# Designing a minibinder for a DUF86 domain-containing protein

The target is a DUF86 domain-containing protein from Cytophagales.

Target sequence: MTPGEDLVHLQNIAQNILEIEGYLQEVDDYDNFTTDEADRAMIYDLLGQIGVAASLLSDDFKNQYEEIDFRVLESLRNAAYNEEMEIYHHPVWHIISKDLPYIREKIFDVKTKLEEQMDIEGGNTI

Starting binder: SSVIEFKSKEEIDTYISKNFLNIFNVAAELKKGKLSKEEIESDIKQMEDSIEKLKLNRSQFDEEDKEAAEVLIKLKKSLIEKLKKELQ

Folding the sequences together gives this model.
């Protein structure tokens, strides 16, 4: 039961990462990030959604895929709602521009493994 | 020791990101208003130690990461002052 739900949460994380990376293809420096409040609010919301989805993953899943530091992902929710980040945007910029590519690689690798596992099991559905 | 042997740019970037996330987690706990005196004192000590660790290791950072480290130190100091006020 939980593997299917864990895949949905993982798919949500992956989709939100792709949306942030799509933004970075259009906005590639800190000054532009600081001046567009609407796009910045969208990024904070996407980070918050990643943190929430990570918190919904089962303990069994998190224990199985230790290559991902799920505590880091869960902490993104706290970053998204921190009042100091309305003044100091550098922490979020560092996370999305520097750390997110490493997180993405691990997320997509695990997602692929889980999808392949479920295709094998799902191939026997009647 | 406080000197870190970073093996890659990824390790440096991750180290900096985790320091930012620690600030956000402590700030969230403070906002909840349920920290004990001991927890507040422990958080202050850990952030003070973290500031010193950042200073000791900043020569290993490129210019962009040095700027991030300066913001980290500023935010940690601001949060330390908020925690001290909670002790009254």
């Amino acid at each position: 039961m939980t593997p299917g739900e864990d895949l949905v949460h993982l798919q949500n994380i992956a989709q939100n990462i792709l949306e942030i990376e799509g933004y970075l293809q259009e906005v590639d420096d800190y000054d532009n990030f600081t001046t567009d409040e609407a796009d910045r609010a969208m990024i904070y919301d996407l980070l918050g959604q990643i943190g929430v989805a990570a918190s919904l993953l089962s303990d069994d899943f998190k224990n199985q895929y230790e290559e991902i530091d799920f505590r880091v992902l869960e902490s993104l929710r706290n970053a998204a709602y921190n009042e100091e980040m309305e003044i100091y945007h550098h922490p979020v910029w560092h996370i999305i521009s520097k750390d997110l590519p490493y997180i993405r690689e691990k997320i997509f690798d695990v997602k692929t493994k889980l999808e392949e596992q479920m295709d094998i099991e799902g191939g026997n559905t009647i | 020791s406080s000197v870190i042997e970073f093996k890659s740019k990824e390790e440096i970037d991750t180290y900096i990101s985790k320091n930012f996330l620690n600030i956000f987690n402590v700030a969230a706990e403070l906002k909840k208003g349920k920290l004990s005196k001991e927890e507040i004192e422990s958080d202050i000590k850990q952030m003070e130690d973290s500031i010193e660790k950042l200073k000791l290791n900043r020569s290993q950072f490129d210019e962009e990461d040095k700027e991030a480290a300066e913001v980290l130190i500023k935010l940690k100091k601001s949060l330390i002052e908020k925690l001290k006020k909670e002790l009254q």

Every structure and change in binding described here is a computed prediction, with nothing measured.

1. Does binding rise with K9M+E10W+S17L, compared with the reference (the best design so far, here the starting binder)? Prediction: no, it falls. In the binder's first helix, M9 removes a positive charge near target K98, W10 reaches target I68 as well as Y102, and L17 trades target D99 for V72 and I95. But the binder shifts, and its D13 and T14 lose hydrogen bonds to target H94 and D99. The added bulk may cost more than the new contacts return.

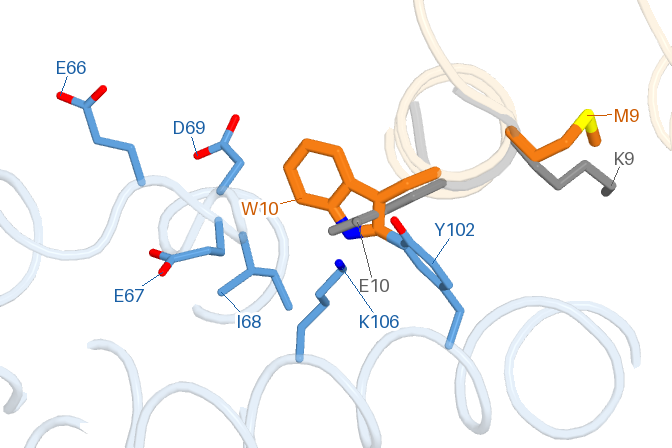
E10W and K9M near target I68, Y102 and K106, with the old binder laid onto the new pose, old side chains gray, new ones orange and target residues blue. In every panel, a dashed line is a polar contact in that particular model; the discussion ignores those that don't recur across predictions.

2. Does E10D+F20L+S78T send binding up, down or nowhere? Prediction: far down. In the reference, binder E10 rests against target Y102, F20 lies on target P91 and H94, and S78, in the third helix, grazes target E84. The mutant cannot be placed reliably on the target, so there are no new contacts to explain the drop.

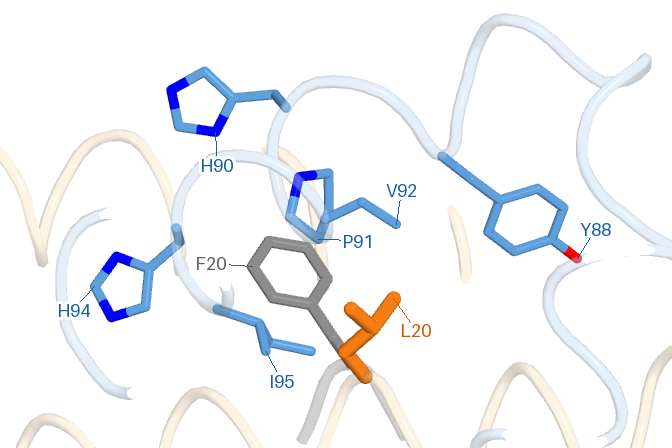
F20L beside target P91, H94 and I95.

3. Is D13Y+F20V+K74M a better binder than the reference? Prediction: no, they're on par. Binder Y13 spreads across target H94, K98, D99 and Y102 but gives up the aspartate's hydrogen bonds. V20 keeps target P91 and exchanges H94 for I95, while M74 touches target Y88 as the lysine did. Extra packing may offset the lost polar contacts, and an aromatic ring at binder position 20 appears dispensable in this combination.

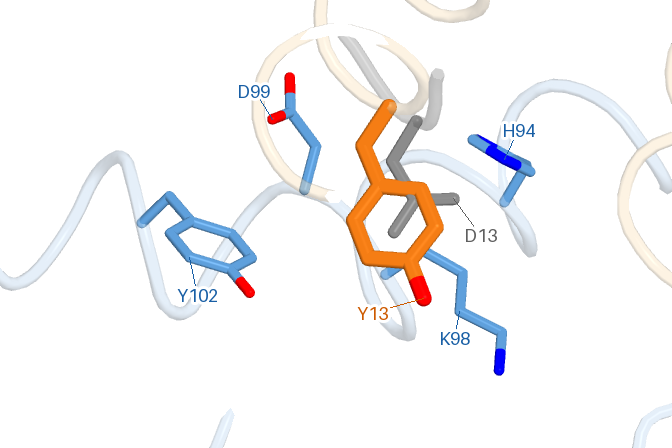
D13Y among target H94, K98, D99 and Y102.

4. Does binding get worse or better with A68S? Prediction: better, most likely. The alanine, in the binder's third helix, only brushes target H94. Serine adds a hydroxyl with very little bulk and forms a hydrogen bond to target H90. As this is the only swap, the gain belongs to it, probably through that bond. The mutant becomes the reference.

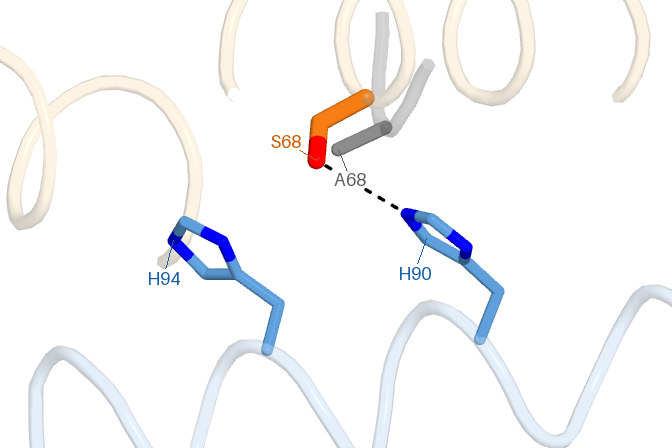
A68S next to target H90 and H94.

5. Is complex formation favoured or disfavoured by K18H+F20W+K31L? Prediction: strongly disfavoured. Binder H18 loses the lysine's salt bridge to target D69 and its contact with V72. W20 adds target H90 and a hydrogen bond to H94, and L31 moves from target Y81 to N82, M85 and Y88. The binder repositions, losing contacts from its D13 to target H94 and its E10 to target Y102. That shift and the missing salt bridge plausibly outweigh the additions.

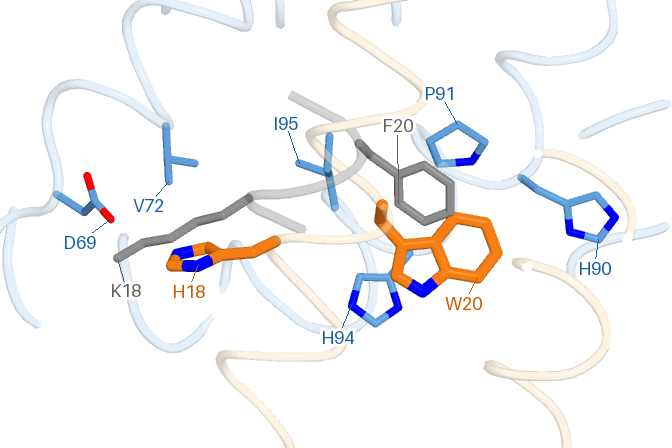
F20W and K18H with target D69, V72, H90, P91 and H94.

6. Does binding rise after E10Q+T14S+N25D? Prediction: no, it stays flat. Binder Q10 sits against target Y102 as the glutamate did, and D25 preserves the hydrogen bonds to target S75 and N78. S14 loses the threonine's hydrogen bond to target D99, at no evident net cost. These swaps change shape very little, which may be why they are tolerated.

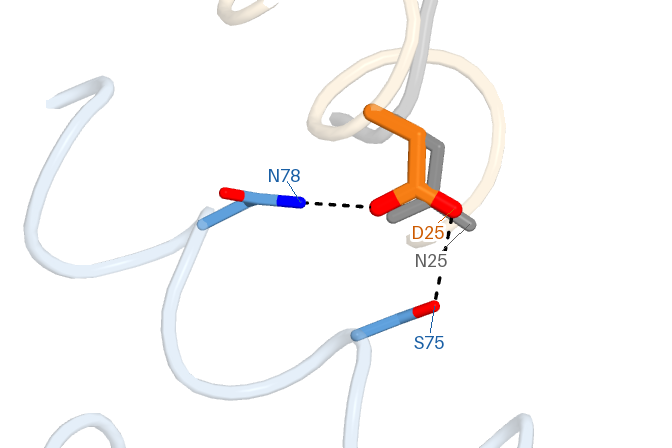
N25D facing target S75 and N78.

7. Which way does K9Y+N25H+K31H move binding? Prediction: sharply down. Neither Y9, formerly near target K98, nor H31, formerly against target Y81, holds a lasting contact. Binder H25 loses the hydrogen bonds to target S75 and N78, suggesting that a ring fits poorly where asparagine and aspartate both fit. Bonds from binder T14 to target D99 and binder S68 to target H90 also disappear, so the damage is widespread.

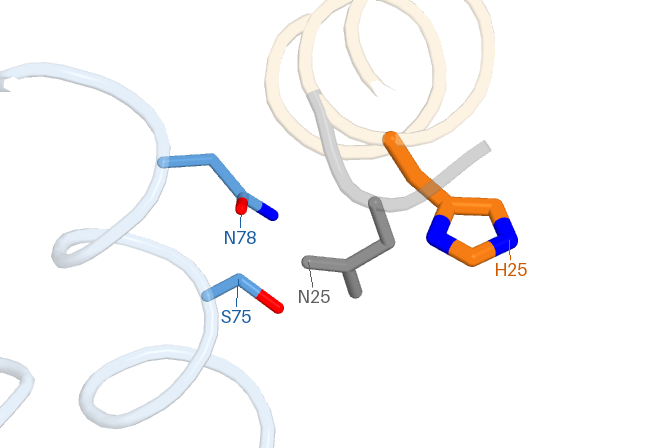
N25H near target S75 and N78.

8. Does E10Q+S17A+L21A bind better than the reference? Prediction: yes, it's the better binder. Q10 stays on target Y102. A17 gives up hydrogen bonds to target H94 and D99 but remains against D99, and A21 keeps only V72 from the leucine's patch of target V72, S75, L76 and I95. Meanwhile binder F24 gains target S75 and I95. Smaller side chains may let the first helix settle more snugly, though no swap is isolated. All three carry forward.

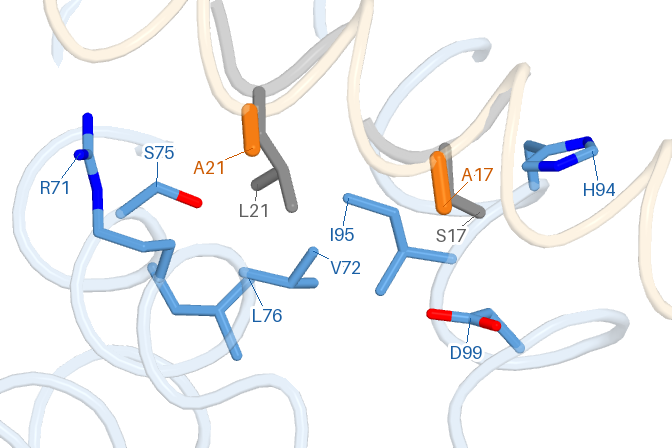
L21A and S17A opposite target V72, S75, I95 and D99.

9. Is binding worse or better with F24M+K74V+L75Y? Prediction: much worse, most likely. Binder F24 nestles among target S75, N78, A79, Y88, P91 and I95, whereas M24 reaches only S75 and A79. V74 loses a faint contact with target I87, and Y75 touches I87 as the leucine did. Binder S68 also loses its bond to target H90. The likeliest cause is that a slim, flexible methionine cannot fill the space of a broad ring.

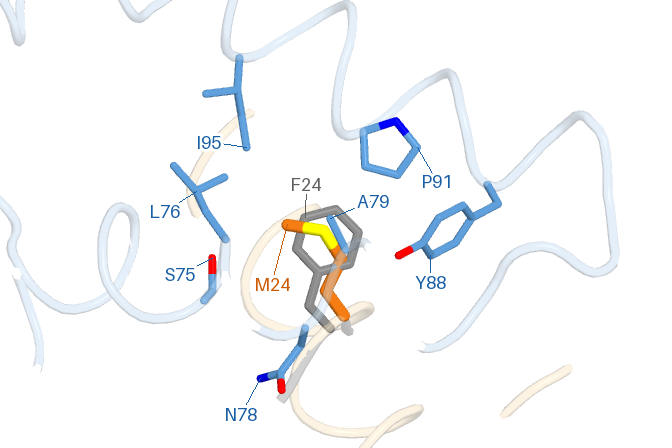
F24M amid target S75, N78, A79, Y88, P91 and I95.

10. Does A21V+F24T+E64D favour or disfavour the complex? Prediction: it strongly disfavours it. Binder V21 still meets target V72, and the shorter D64 keeps the salt bridge to target K98. T24, however, only skims target S75 and N78. Binder F20 leaves target H94 for A79 and Y88, former neighbours of the missing ring, and binder T14 and A17 lose their contacts with target D99. Again, the vacated space looks costly.

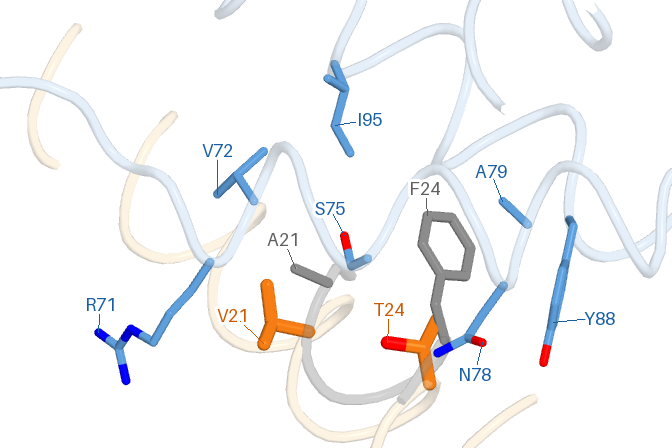
F24T and A21V with target V72, S75, N78, A79 and Y88.

11. Does binding rise with T14H+A17Y+K74F? Prediction: no, it falls steeply. Binder H14 loses the hydrogen bond to target D99, and F74 drops the slight contact with target I87. Y17 extends beyond target D99 to V72, I95 and I103. As with leucine there, more contact comes with a poorer result, hinting that binder position 17 has little room to spare.

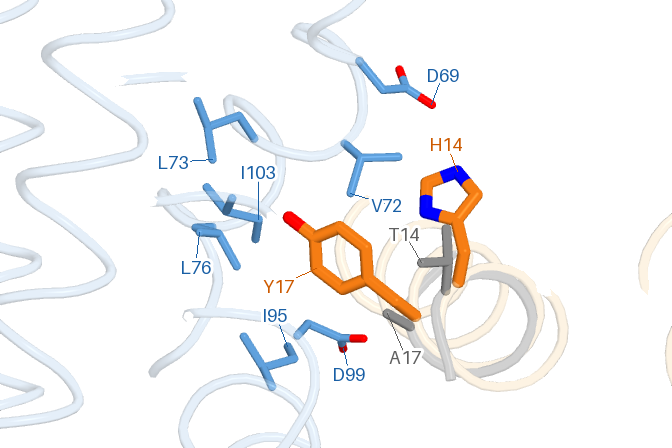
A17Y and T14H near target D69, V72, I95, D99 and I103.

12. Up, down or flat for I16L+K18E+S68R? Prediction: down, by a wide margin. Binder L16 loses the isoleucine's contact with target H94. E18 gains a salt bridge to target R71 but puts negative charge beside D69, the lysine's former partner. R68 trades the bond to target H90 for one to H94 and a salt bridge to D99, while binder D13 loses its hold on H94. Charge repulsion and crowding around that histidine are both plausible causes.

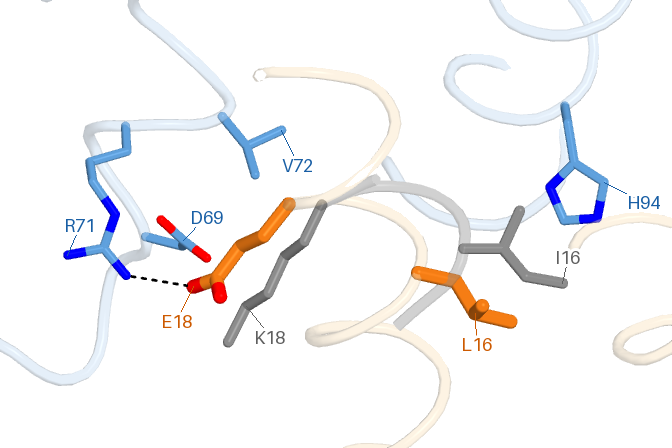
K18E and I16L with target D69, R71, V72 and H94.

13. Is S78K a better binder than the reference? Prediction: no, it's a poorer one. The binder's serine has no lasting contact with the target, and the lysine only grazes target E84. Their charges are complementary, but no salt bridge forms. The contacts do not explain the loss.

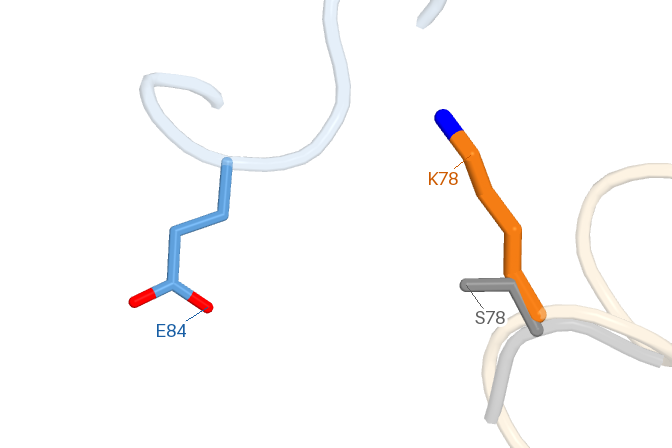
S78K near target E84.

14. Does binding get worse or better with T14S+D65N+L72A? Prediction: better, most likely. Binder S14 keeps the hydrogen bond to target D99, N65 brushes target H94 as the aspartate did, and position 72 makes no regular target contact before or after. Nearby, binder S68 gains a hydrogen bond to target H94 and binder V71 reaches target P91, although binder D13 lies less closely against H94. The benefit may be indirect, through a better seated third helix. This mutant becomes the reference.

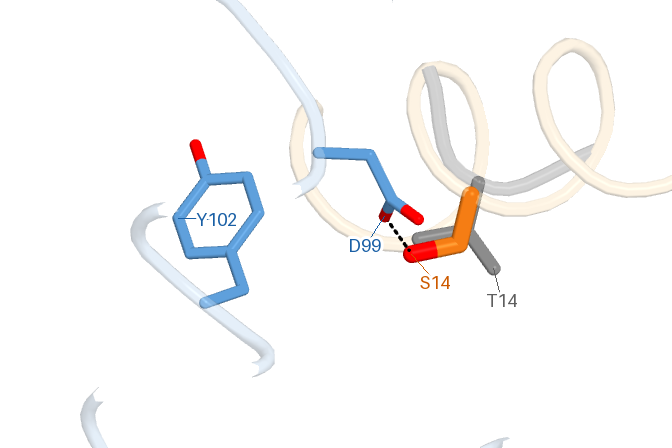
T14S beside target D99 and Y102.

15. Is complex formation favoured by N22D+N25D+S78K? Prediction: it is essentially unaffected. Binder D22 forms a salt bridge to target R71 where the asparagine had no partner. D25 retains contact with target S75 and the hydrogen bond to N78, and K78 stays clear of the target. Since S78K was unfavourable alone, it could be masking a gain, but the swaps cannot be separated here.

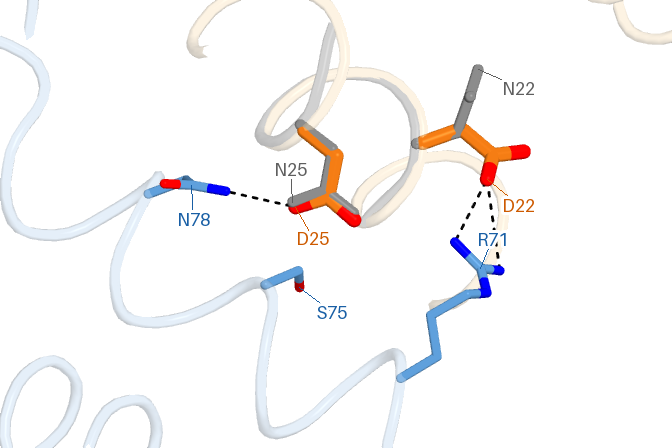
N25D and N22D facing target R71, S75 and N78.

16. Does binding rise after K18F+A27L+L75F? Prediction: no, it falls. Binder L27 turns a glancing contact with target Y88 into a firm one, and F75 adds target Y88 and P91 to I87. F18 leans on target R71 and V72 but sacrifices the salt bridge to D69. Added hydrophobic contact apparently fails to replace that charge pair, in keeping with the histidine and glutamate mutants at this position.

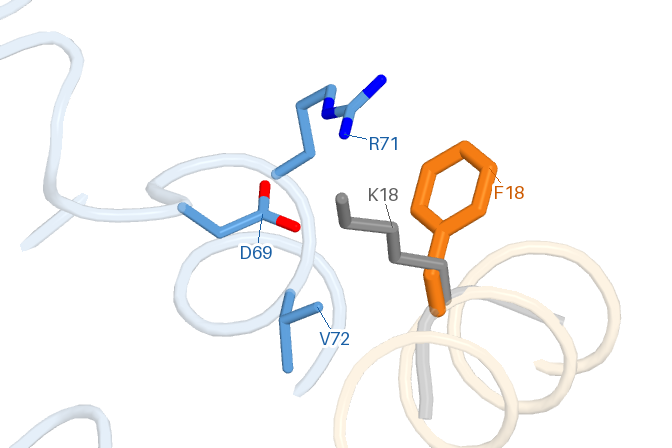
K18F with target D69, R71 and V72.

17. Does I16M+A17V+A21S take binding up or down, or leave it flat? Prediction: down. Binder M16 keeps target H94, V17 adds target V72 and I95 to D99, and S21 adds a hydrogen bond to target S75 while staying against V72. Yet binder F24 loses contact with target S75, and binder K18 sits less closely against target D69. Even modest enlargements at 17 and 21 may disturb the helix's fit.

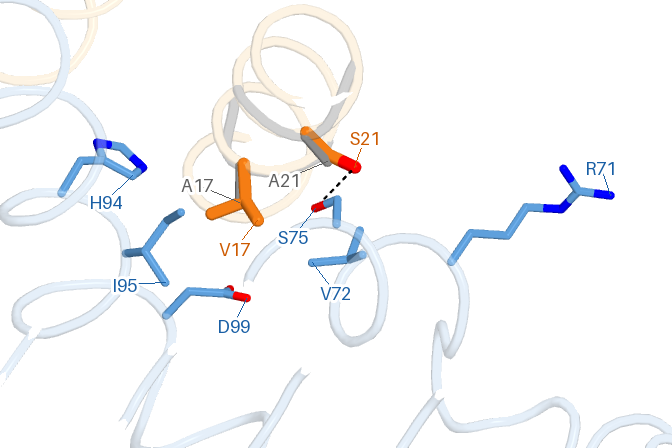
A17V and A21S opposite target V72, S75, I95 and D99.

The best design overall is mutant 14, which carries E10Q+T14S+S17A+L21A+D65N+A68S+L72A. It is predicted to bind far better than the starting binder, with a confidently modelled interface.

Final binder: SSVIEFKSKQEIDSYIAKNFANIFNVAAELKKGKLSKEEIESDIKQMEDSIEKLKLNRSQFDEENKESAEVAIKLKKSLIEKLKKELQ

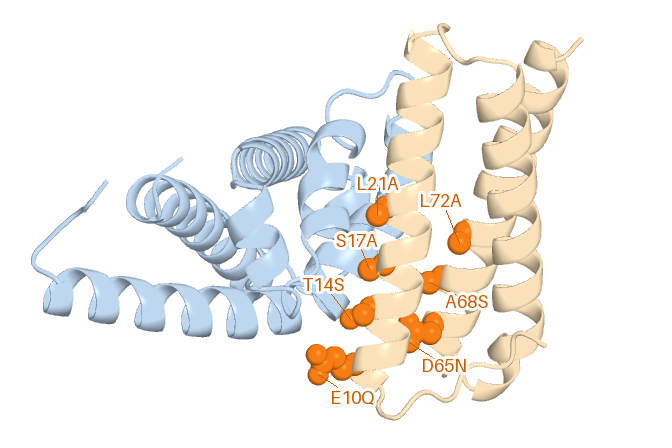
The whole final complex, with the target pale blue, the binder pale orange and side chains that differ from the start as orange spheres.

So what does this target want? On the binder's first helix, the predictions favour a broad hydrophobic ring at 24, set among target A79, Y88, P91 and I95, with F20 and I16 covering the neighbouring P91 and H94 surface. They favour alanines at 17 and 21, facing target D99 and V72. Around this core, they favour lysine at 18 for target D69, a small hydroxyl side chain at 14 for target D99, and asparagine or aspartate at 25 for target N78. Binder D13 bonds to target H94, and Q10 rests on target Y102.

On the third helix, they favour serine at 68, bonding to target H90 and H94, the only gain traced to a single swap. Binder E64 pairs with target K98, while V71 and L75 supply hydrophobic contact with target H90, P91 and I87.

The predictions argue against removing the ring at 24, replacing the lysine at 18, adding bulk at 17, and placing histidine at 14 or 25, arginine at 68 or lysine at 78. Most of those lessons are inferred from combined swaps. Overall, they favour a close fit with small side chains in tight places over simply adding contacts.